# Shaping a minibinder for sarcosine oxidase subunit gamma

How can two helices grip a surface made largely of loops, where acidic, basic and nonpolar groups all need suitable partners? This site on sarcosine oxidase subunit gamma from Sphingomonadaceae poses that problem to a 63-residue minibinder. All structures here are computed, and effects on binding are inferred from scoring the modelled interfaces rather than measured.

Target sequence: MADTWQAAAATVAVRECAPGPIATLRLRRPSADDLARIAALIGTALPTVPNRIADGAVRVVWIGPDEWLIIGDTAPNATIEAAATDAAAALCVSVGDGRCIFEATGPDAAELLAKATSIDLHPAVFTEAMSAMTLFAQVNAIVDRPPGLDGFRLIFDVSVRDYLCRWFGDAVVEFG

Starting binder: GLREQRLRIVRIKQGEIAGLKQKLDAAIAAGDDSDEADDTKAEFRFFIAQTEVQLSLVQKALQ

The two are predicted to dock like this:
Amino acid sequence: MADTWQAAAATVAVRECAPGPIATLRLRRPSADDLARIAALIGTALPTVPNRIADGAVRVVWIGPDEWLIIGDTAPNATIEAAATDAAAALCVSVGDGRCIFEATGPDAAELLAKATSIDLHPAVFTEAMSAMTLFAQVNAIVDRPPGLDGFRLIFDVSVRDYLCRWFGDAVVEFG
Amino acid sequence: GLREQRLRIVRIKQGEIAGLKQKLDAAIAAGDDSDEADDTKAEFRFFIAQTEVQLSLVQKALQ
């Protein structure tokens, strides 16, 4: 069994999560038809509005121009690439083992995270339909609110995992 | 408090947008038509748009 890290206080808990299937999808100047074909294959729309997440058979985060993160199990990467008009330029790459994921939960989760980021994570502002790419504790993060989670998910490059474990471990102490 | 935190966020986001717009303006002025230059400008536009949404939401929360 793989070791997972956690830290908890009275009003907040932070838990490392197994990343599961995650892929990046990059397309070259996709048409609306390209996006529709791929959306049908993966069961979820490819968002084209900033700070929006699409939620369907998988969760899809818009992470850059013509670039998305697909979170969840779906069509094979090569099948997705082949659906693009310019399939030779399409690149869908499994990246889950290069990421580490933390879930911050509890009534003070937004307050905990506010110590390290310059986005407003209060639920009235940062809804379940939203994602953000931001600096968190001076490292790059993708932040969202998975359905059913009383809190936030943070996705990082695996290289910063030990740093974040130390940061979170120290940060939760003031919450009781 | 939360209001003071939100006012700080407004200032940070305004600065980020201004910096990104300055970089985008410089990239446009450079006149480089390469695919790499186009990708760089698209990235600046993406992050400007993302940050503008973040700013707008926190400003609305301050109303």

Each round alters the working design, the best binder so far, and is compared with it. Changes carry forward only where stated.

## Round 1: Q54L

What happens when leucine replaces Gln54 in the binder's second helix?

Prediction: The variant ranks far lower. Gln54 rests against target Ile119, whereas the leucine version cannot be placed reliably on the target. Leucine might seem a natural partner for isoleucine, and that contact does not explain the loss.

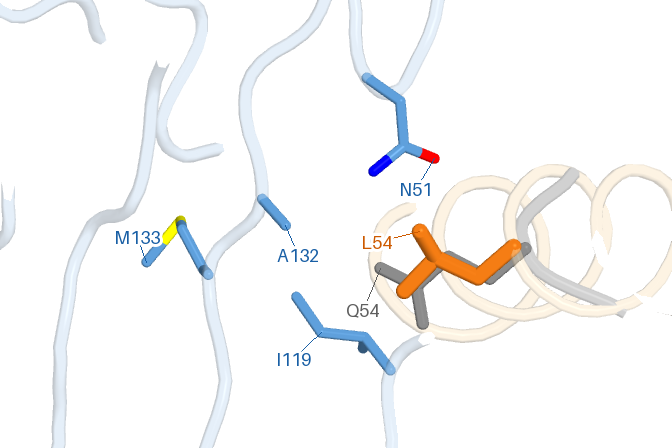
Q54L overlaid on the earlier pose, with the old side chain gray, the new one orange, and target Asn51, Ile119, Ala132 and Met133 blue. Each close-up shows one of several predicted models, with close polar atoms joined by dashes; the text counts only contacts that most of the models share.

## Round 2: A49L

How does the second helix respond to leucine in place of Ala49?

Prediction: It scores far below the working design. Ala49 only grazes target Pro50, and enlarging it leaves the binding arrangement uncertain. There may be too little room beside the rigid proline ring.

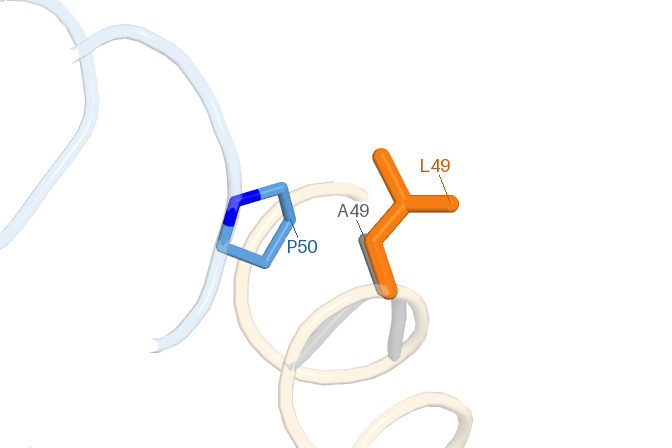
A49L laid onto the earlier pose beside target Pro50.

## Round 3: K13D

What does reversing the charge of Lys13, in the first helix, do?

Prediction: Binding is expected to weaken greatly. Lys13 lies against target Ser118 and hydrogen-bonds to its backbone; with aspartate, no dependable complex emerges. The short carboxylate probably lacks both the reach and the hydrogen-bond donor needed here.

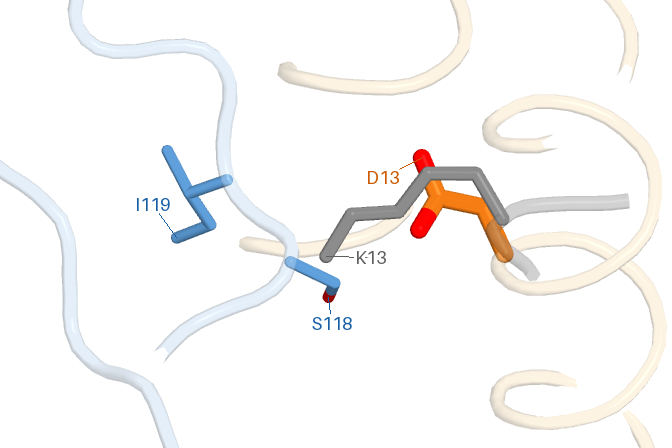
K13D with target Ser118 and Ile119.

## Round 4: Q5R

How does arginine fare in place of Gln5 in the first helix?

Prediction: It scores above the working design, and Q5R is kept. Glutamine merely brushes target Ala114, while arginine settles against it and forms a salt bridge with target Glu111. A longer side chain with a positive tip appears to serve both neighbours.

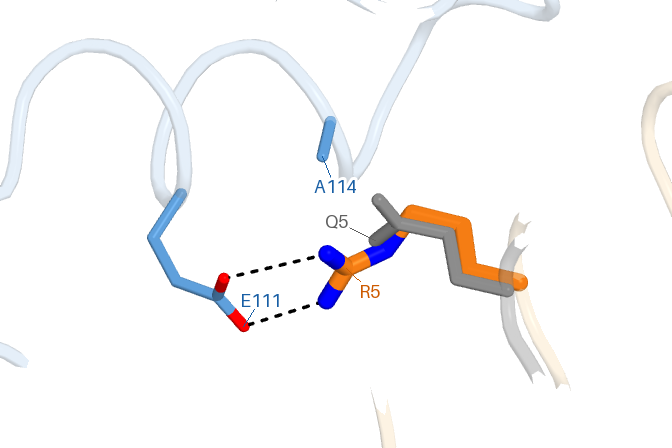
Q5R with target Glu111 and Ala114.

## Round 5: L2F and Q50V

What if the first helix takes phenylalanine at position 2 and the second takes valine at 50?

Prediction: Predicted affinity falls steeply, and the binder's placement becomes uncertain. Leu2 hardly meets target His122, but Gln50 makes backbone hydrogen bonds involving target Asn51 and Met133. Valine's side chain cannot hydrogen-bond and suits helices less well, though either change could be responsible.

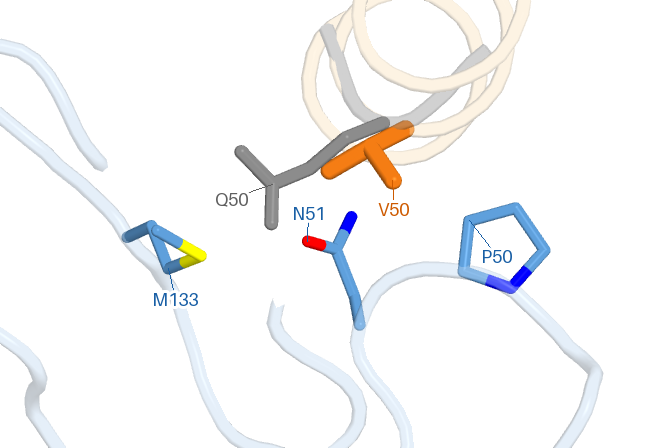
Q50V overlaid on the earlier pose near target Pro50, Asn51 and Met133.

## Round 6: Q54L

With Arg5 now in the binder, how does leucine at 54 compare?

Prediction: It is far inferior by the score. In this working design, Gln54 hydrogen-bonds to target Asn51 as well as touching Ile119. The variant has no trustworthy docking arrangement; losing the amide may contribute in this background.

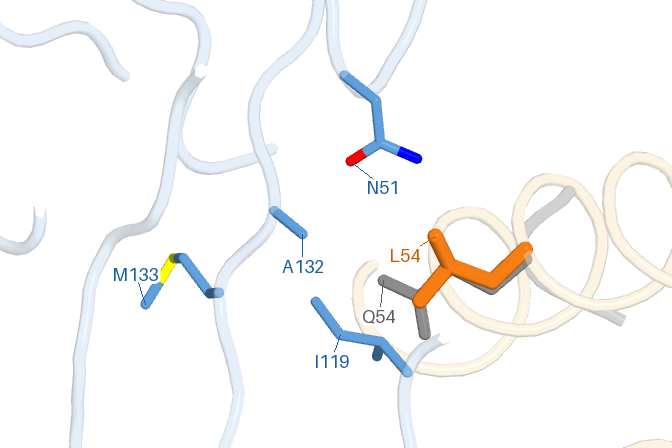
Q54L with target Asn51, Ile119, Ala132 and Met133.

## Round 7: I9L and V58P

What follows from leucine at 9 in the first helix and proline at 58 in the second?

Prediction: The pair ranks much lower. Ile9 nestles against target Ser118, Ile119 and Asp120, and binder Val58 also meets Asp120. The variant finds no convincing fit. Proline may disrupt the helix, or leucine's different branching may fit the loop poorly.

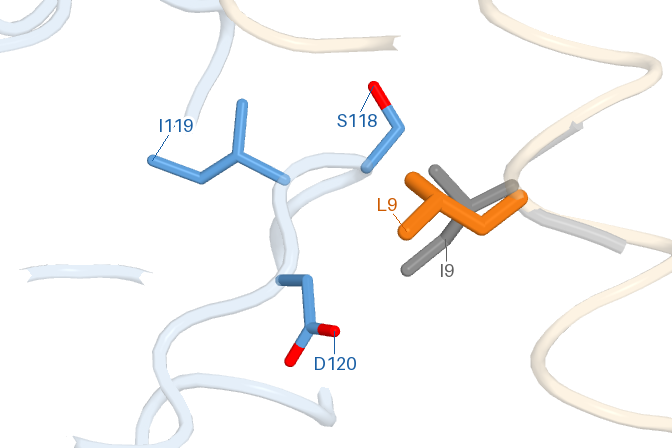
I9L laid onto the earlier pose by target Ser118, Ile119 and Asp120.

## Round 8: I9M

What is the effect of swapping only binder Ile9, this time for methionine?

Prediction: The change is predicted to weaken binding severely. Isoleucine's fit against target residues 118 to 120 gives way to an unreliable complex. Both side chains are hydrophobic, so the compact, branched shape probably matters.

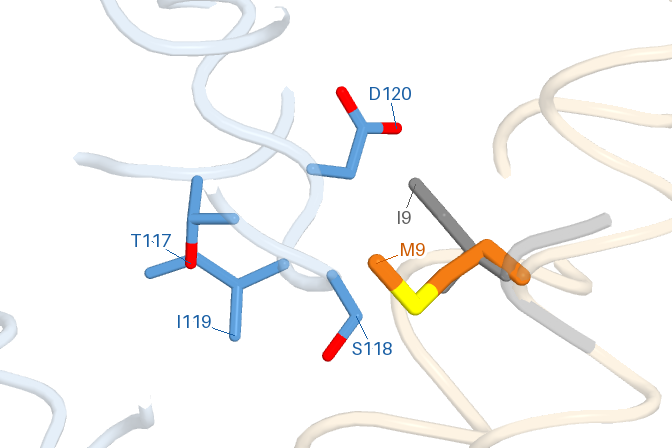
I9M overlaid on the earlier pose along target Thr117 through Asp120.

## Round 9: V53D

What happens when Val53 in the second helix becomes aspartate?

Prediction: Predicted affinity rises, and V53D joins the working design. Valine leans on target Pro50 and Asn51, whereas aspartate hydrogen-bonds to Asn51 and forms a salt bridge with Arg52. The carboxylate seems to engage polar groups that valine cannot. Elsewhere, binder Asp38 gains a salt bridge with target Arg29, and binder Gln54 settles against Asn51.

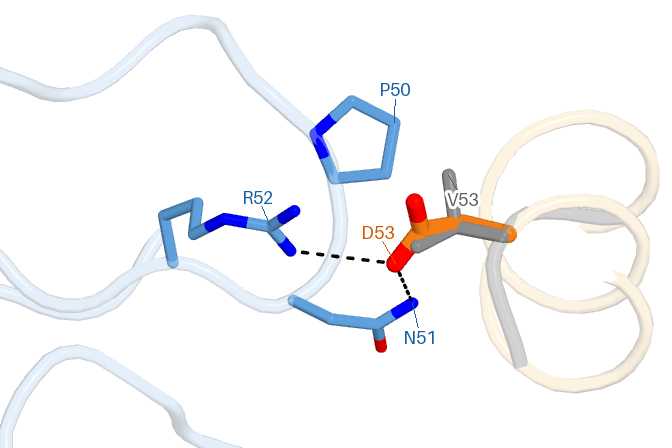
V53D with target Pro50, Asn51 and Arg52.

## Round 10: K13N

How does neutral asparagine compare with binder Lys13?

Prediction: It ranks lower. Lysine lies along target Ser118 and hydrogen-bonds to it, while asparagine scarcely reaches it. An amide can donate hydrogen bonds, but this one is probably too short.

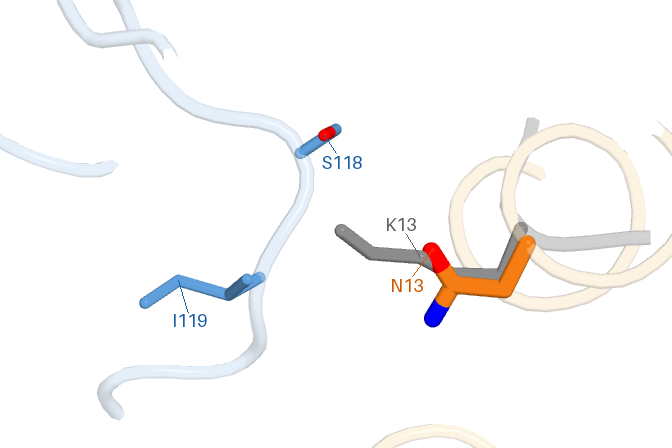
K13N with target Ser118 and Ile119.

## Round 11: Q14E and Q54L

What comes of pairing glutamate at 14 in the first helix with leucine at 54?

Prediction: The variant scores far below the working design and cannot be positioned with confidence. Gln14 has no lasting target contact; Gln54 hydrogen-bonds to target Asn51 and touches both it and Ile119. The effects of the added charge and the leucine cannot be separated.

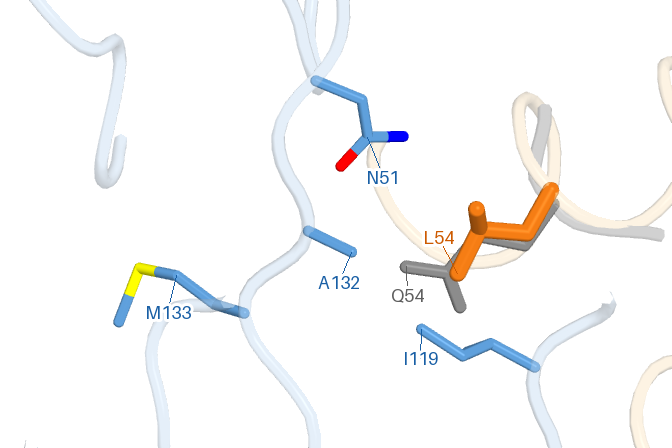
Q54L among target Asn51, Ile119, Ala132 and Met133.

## Round 12: T51K and Q54L

What comes of pairing lysine at 51 in the second helix with leucine at 54?

Prediction: This pair is superior by the score, and both changes are kept. Neither threonine nor lysine at binder position 51 touches the target consistently. Leu54 stays against target Asn51 but gives up glutamine's hydrogen bond and its Ile119 contact, while binder Lys13 loses its packing against target Ser118.

These contacts do not explain the gain. Given the earlier Q54L results, leucine's effect seems to depend on its surroundings, but T51K is untested alone, so neither change can claim the credit.

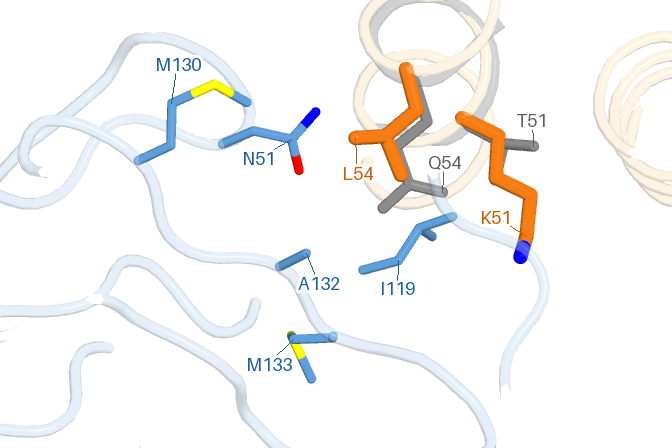
Q54L and T51K with target Asn51, Ile119, Met130, Ala132 and Met133.

## Round 13: R5D

What if binder Arg5 becomes aspartate?

Prediction: Computed affinity falls sharply. The salt bridge to target Glu111 and the contact with Ala114 both vanish, plausibly because aspartate is short and repelled by glutamate. Binder Gln50 gains a hydrogen bond to the backbone of target Met133, which evidently does not compensate.

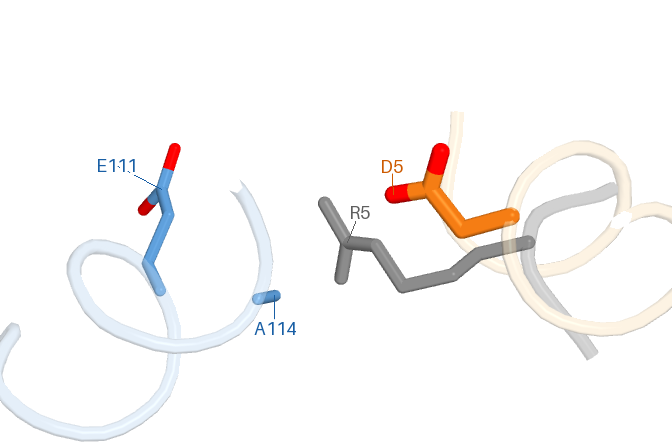
R5D with target Glu111 and Ala114.

## Round 14: A42N

How does asparagine do in place of Ala42 in the second helix?

Prediction: It ranks far lower. Alanine sits against target Pro65, while asparagine holds no steady contact. Binder Phe46 also loses target Ile63 and Gly64, and binder Asp53 loses target Pro50, although binder Gln50 gains a hydrogen bond to the target's Met133 backbone. The larger, polar side chain may shift the helix.

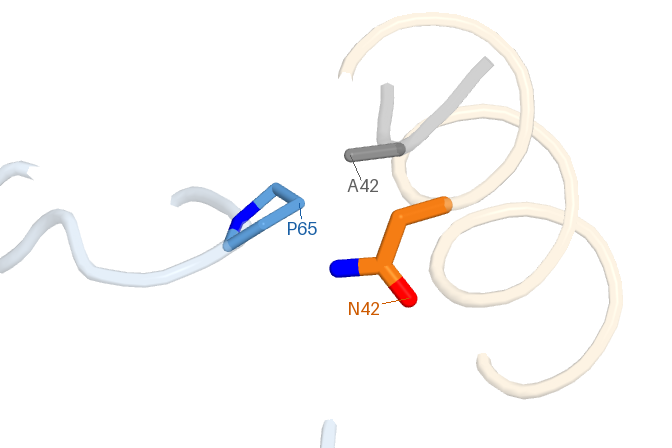
A42N with target Pro65.

## Round 15: R5E and F47I

What results from glutamate at 5 in the first helix plus isoleucine at 47 in the second?

Prediction: Together they are predicted to weaken binding greatly, leaving no credible complex. Glutamate puts a like charge where Arg5 pairs with target Glu111, and isoleucine removes the ring that Phe47 rests on target Met133. The charge reversal echoes R5D, but both changes may contribute.

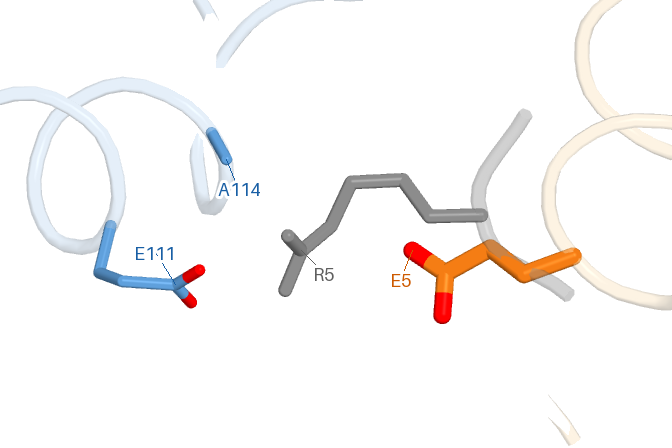
R5E laid onto the earlier pose near target Glu111 and Ala114.

## Round 16: D35A

What does trimming Asp35 in the second helix to alanine do?

Prediction: The variant scores about level with the working design, which keeps Asp35. The salt bridge to target Arg28 disappears, and alanine makes no stable contact instead. That ion pair may add little because water competes for both charges.

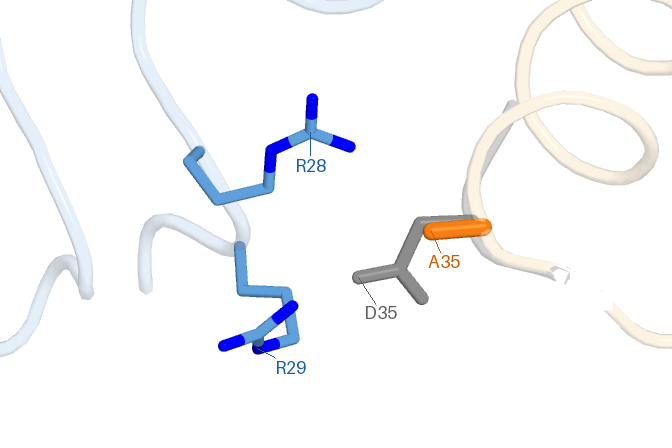
D35A with target Arg28 and Arg29.

## Round 17: L2H and F46K

How do histidine at 2 in the first helix and lysine at 46 in the second fare together?

Prediction: They are far inferior by the score, and the binding geometry is unresolved. Leu2 only skims target His122, whereas Phe46 covers target Trp62, Ile63, Gly64 and Pro65. Trading that broad ring for a charged chain is the likelier cause, though it is not isolated.

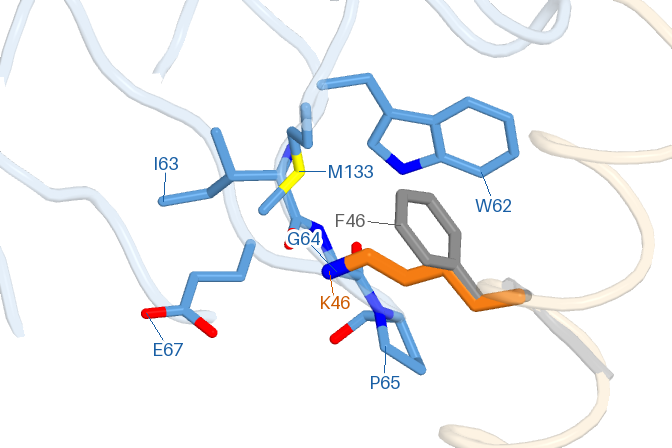
F46K overlaid on the earlier pose by target Trp62 through Pro65, Glu67 and Met133.

## Round 18: D53E

What happens when binder Asp53 is lengthened to glutamate?

Prediction: Modelled affinity falls. Glutamate keeps the hydrogen bond to target Asn51 and the salt bridge with Arg52, but loses the contact that aspartate now makes with target Pro50. The shorter acid seems to fit this loop more closely.

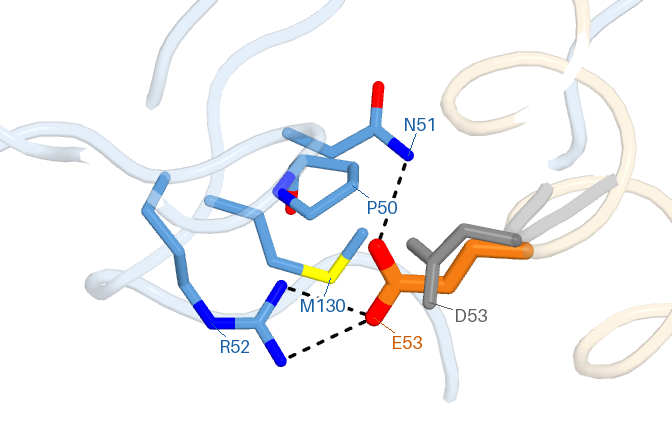
D53E with target Pro50, Asn51, Arg52 and Met130.

## Which design ranks highest?

The design from round 12, carrying Q5R, T51K, V53D and Q54L, ranks far above the start and has a confidently predicted interface.

Final binder: GLRERRLRIVRIKQGEIAGLKQKLDAAIAAGDDSDEADDTKAEFRFFIAQKEDLLSLVQKALQ

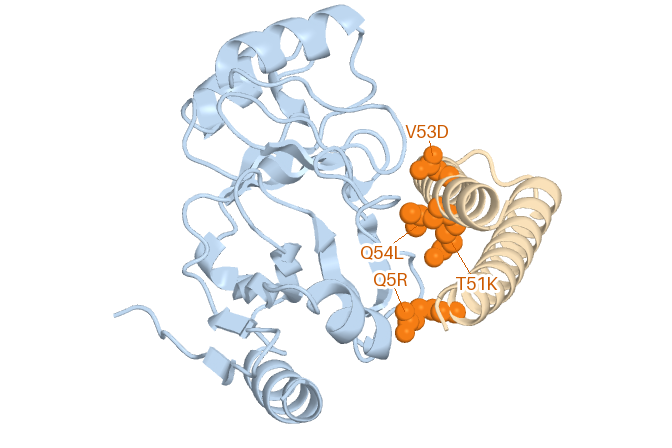
The final complex, with the target pale blue, the binder pale orange and side chains that differ from the start as orange spheres.

## What does this target want from a binder?

On the binder's first helix, the predictions favor long, positive side chains at 5 and 13, reaching target Glu111 and Ser118 respectively. Between them, branched Ile9 fits the target loop from Ser118 to Asp120. Binder Arg6 also pairs with Asp120, though its contribution is untested.

On the second helix, they favor small Ala42 against target Pro65 and a short acid at 53 beside target Asn51 and Arg52. Binder Phe46 and Phe47 cover the target's Trp62 to Pro65 stretch and Met133, and binder Gln50 meets target Pro50 and Asn51. These three seem worth preserving, although each is altered only alongside another change. Binder Leu54 is favored only in the company of Lys51, while the Asp35 salt bridge appears dispensable.

The predictions argue against acids at binder position 5, short side chains at 13, methionine at 9, and extra bulk at 42 or 49. Reach and shape appear to matter here even when charge or hydrophobicity is conserved.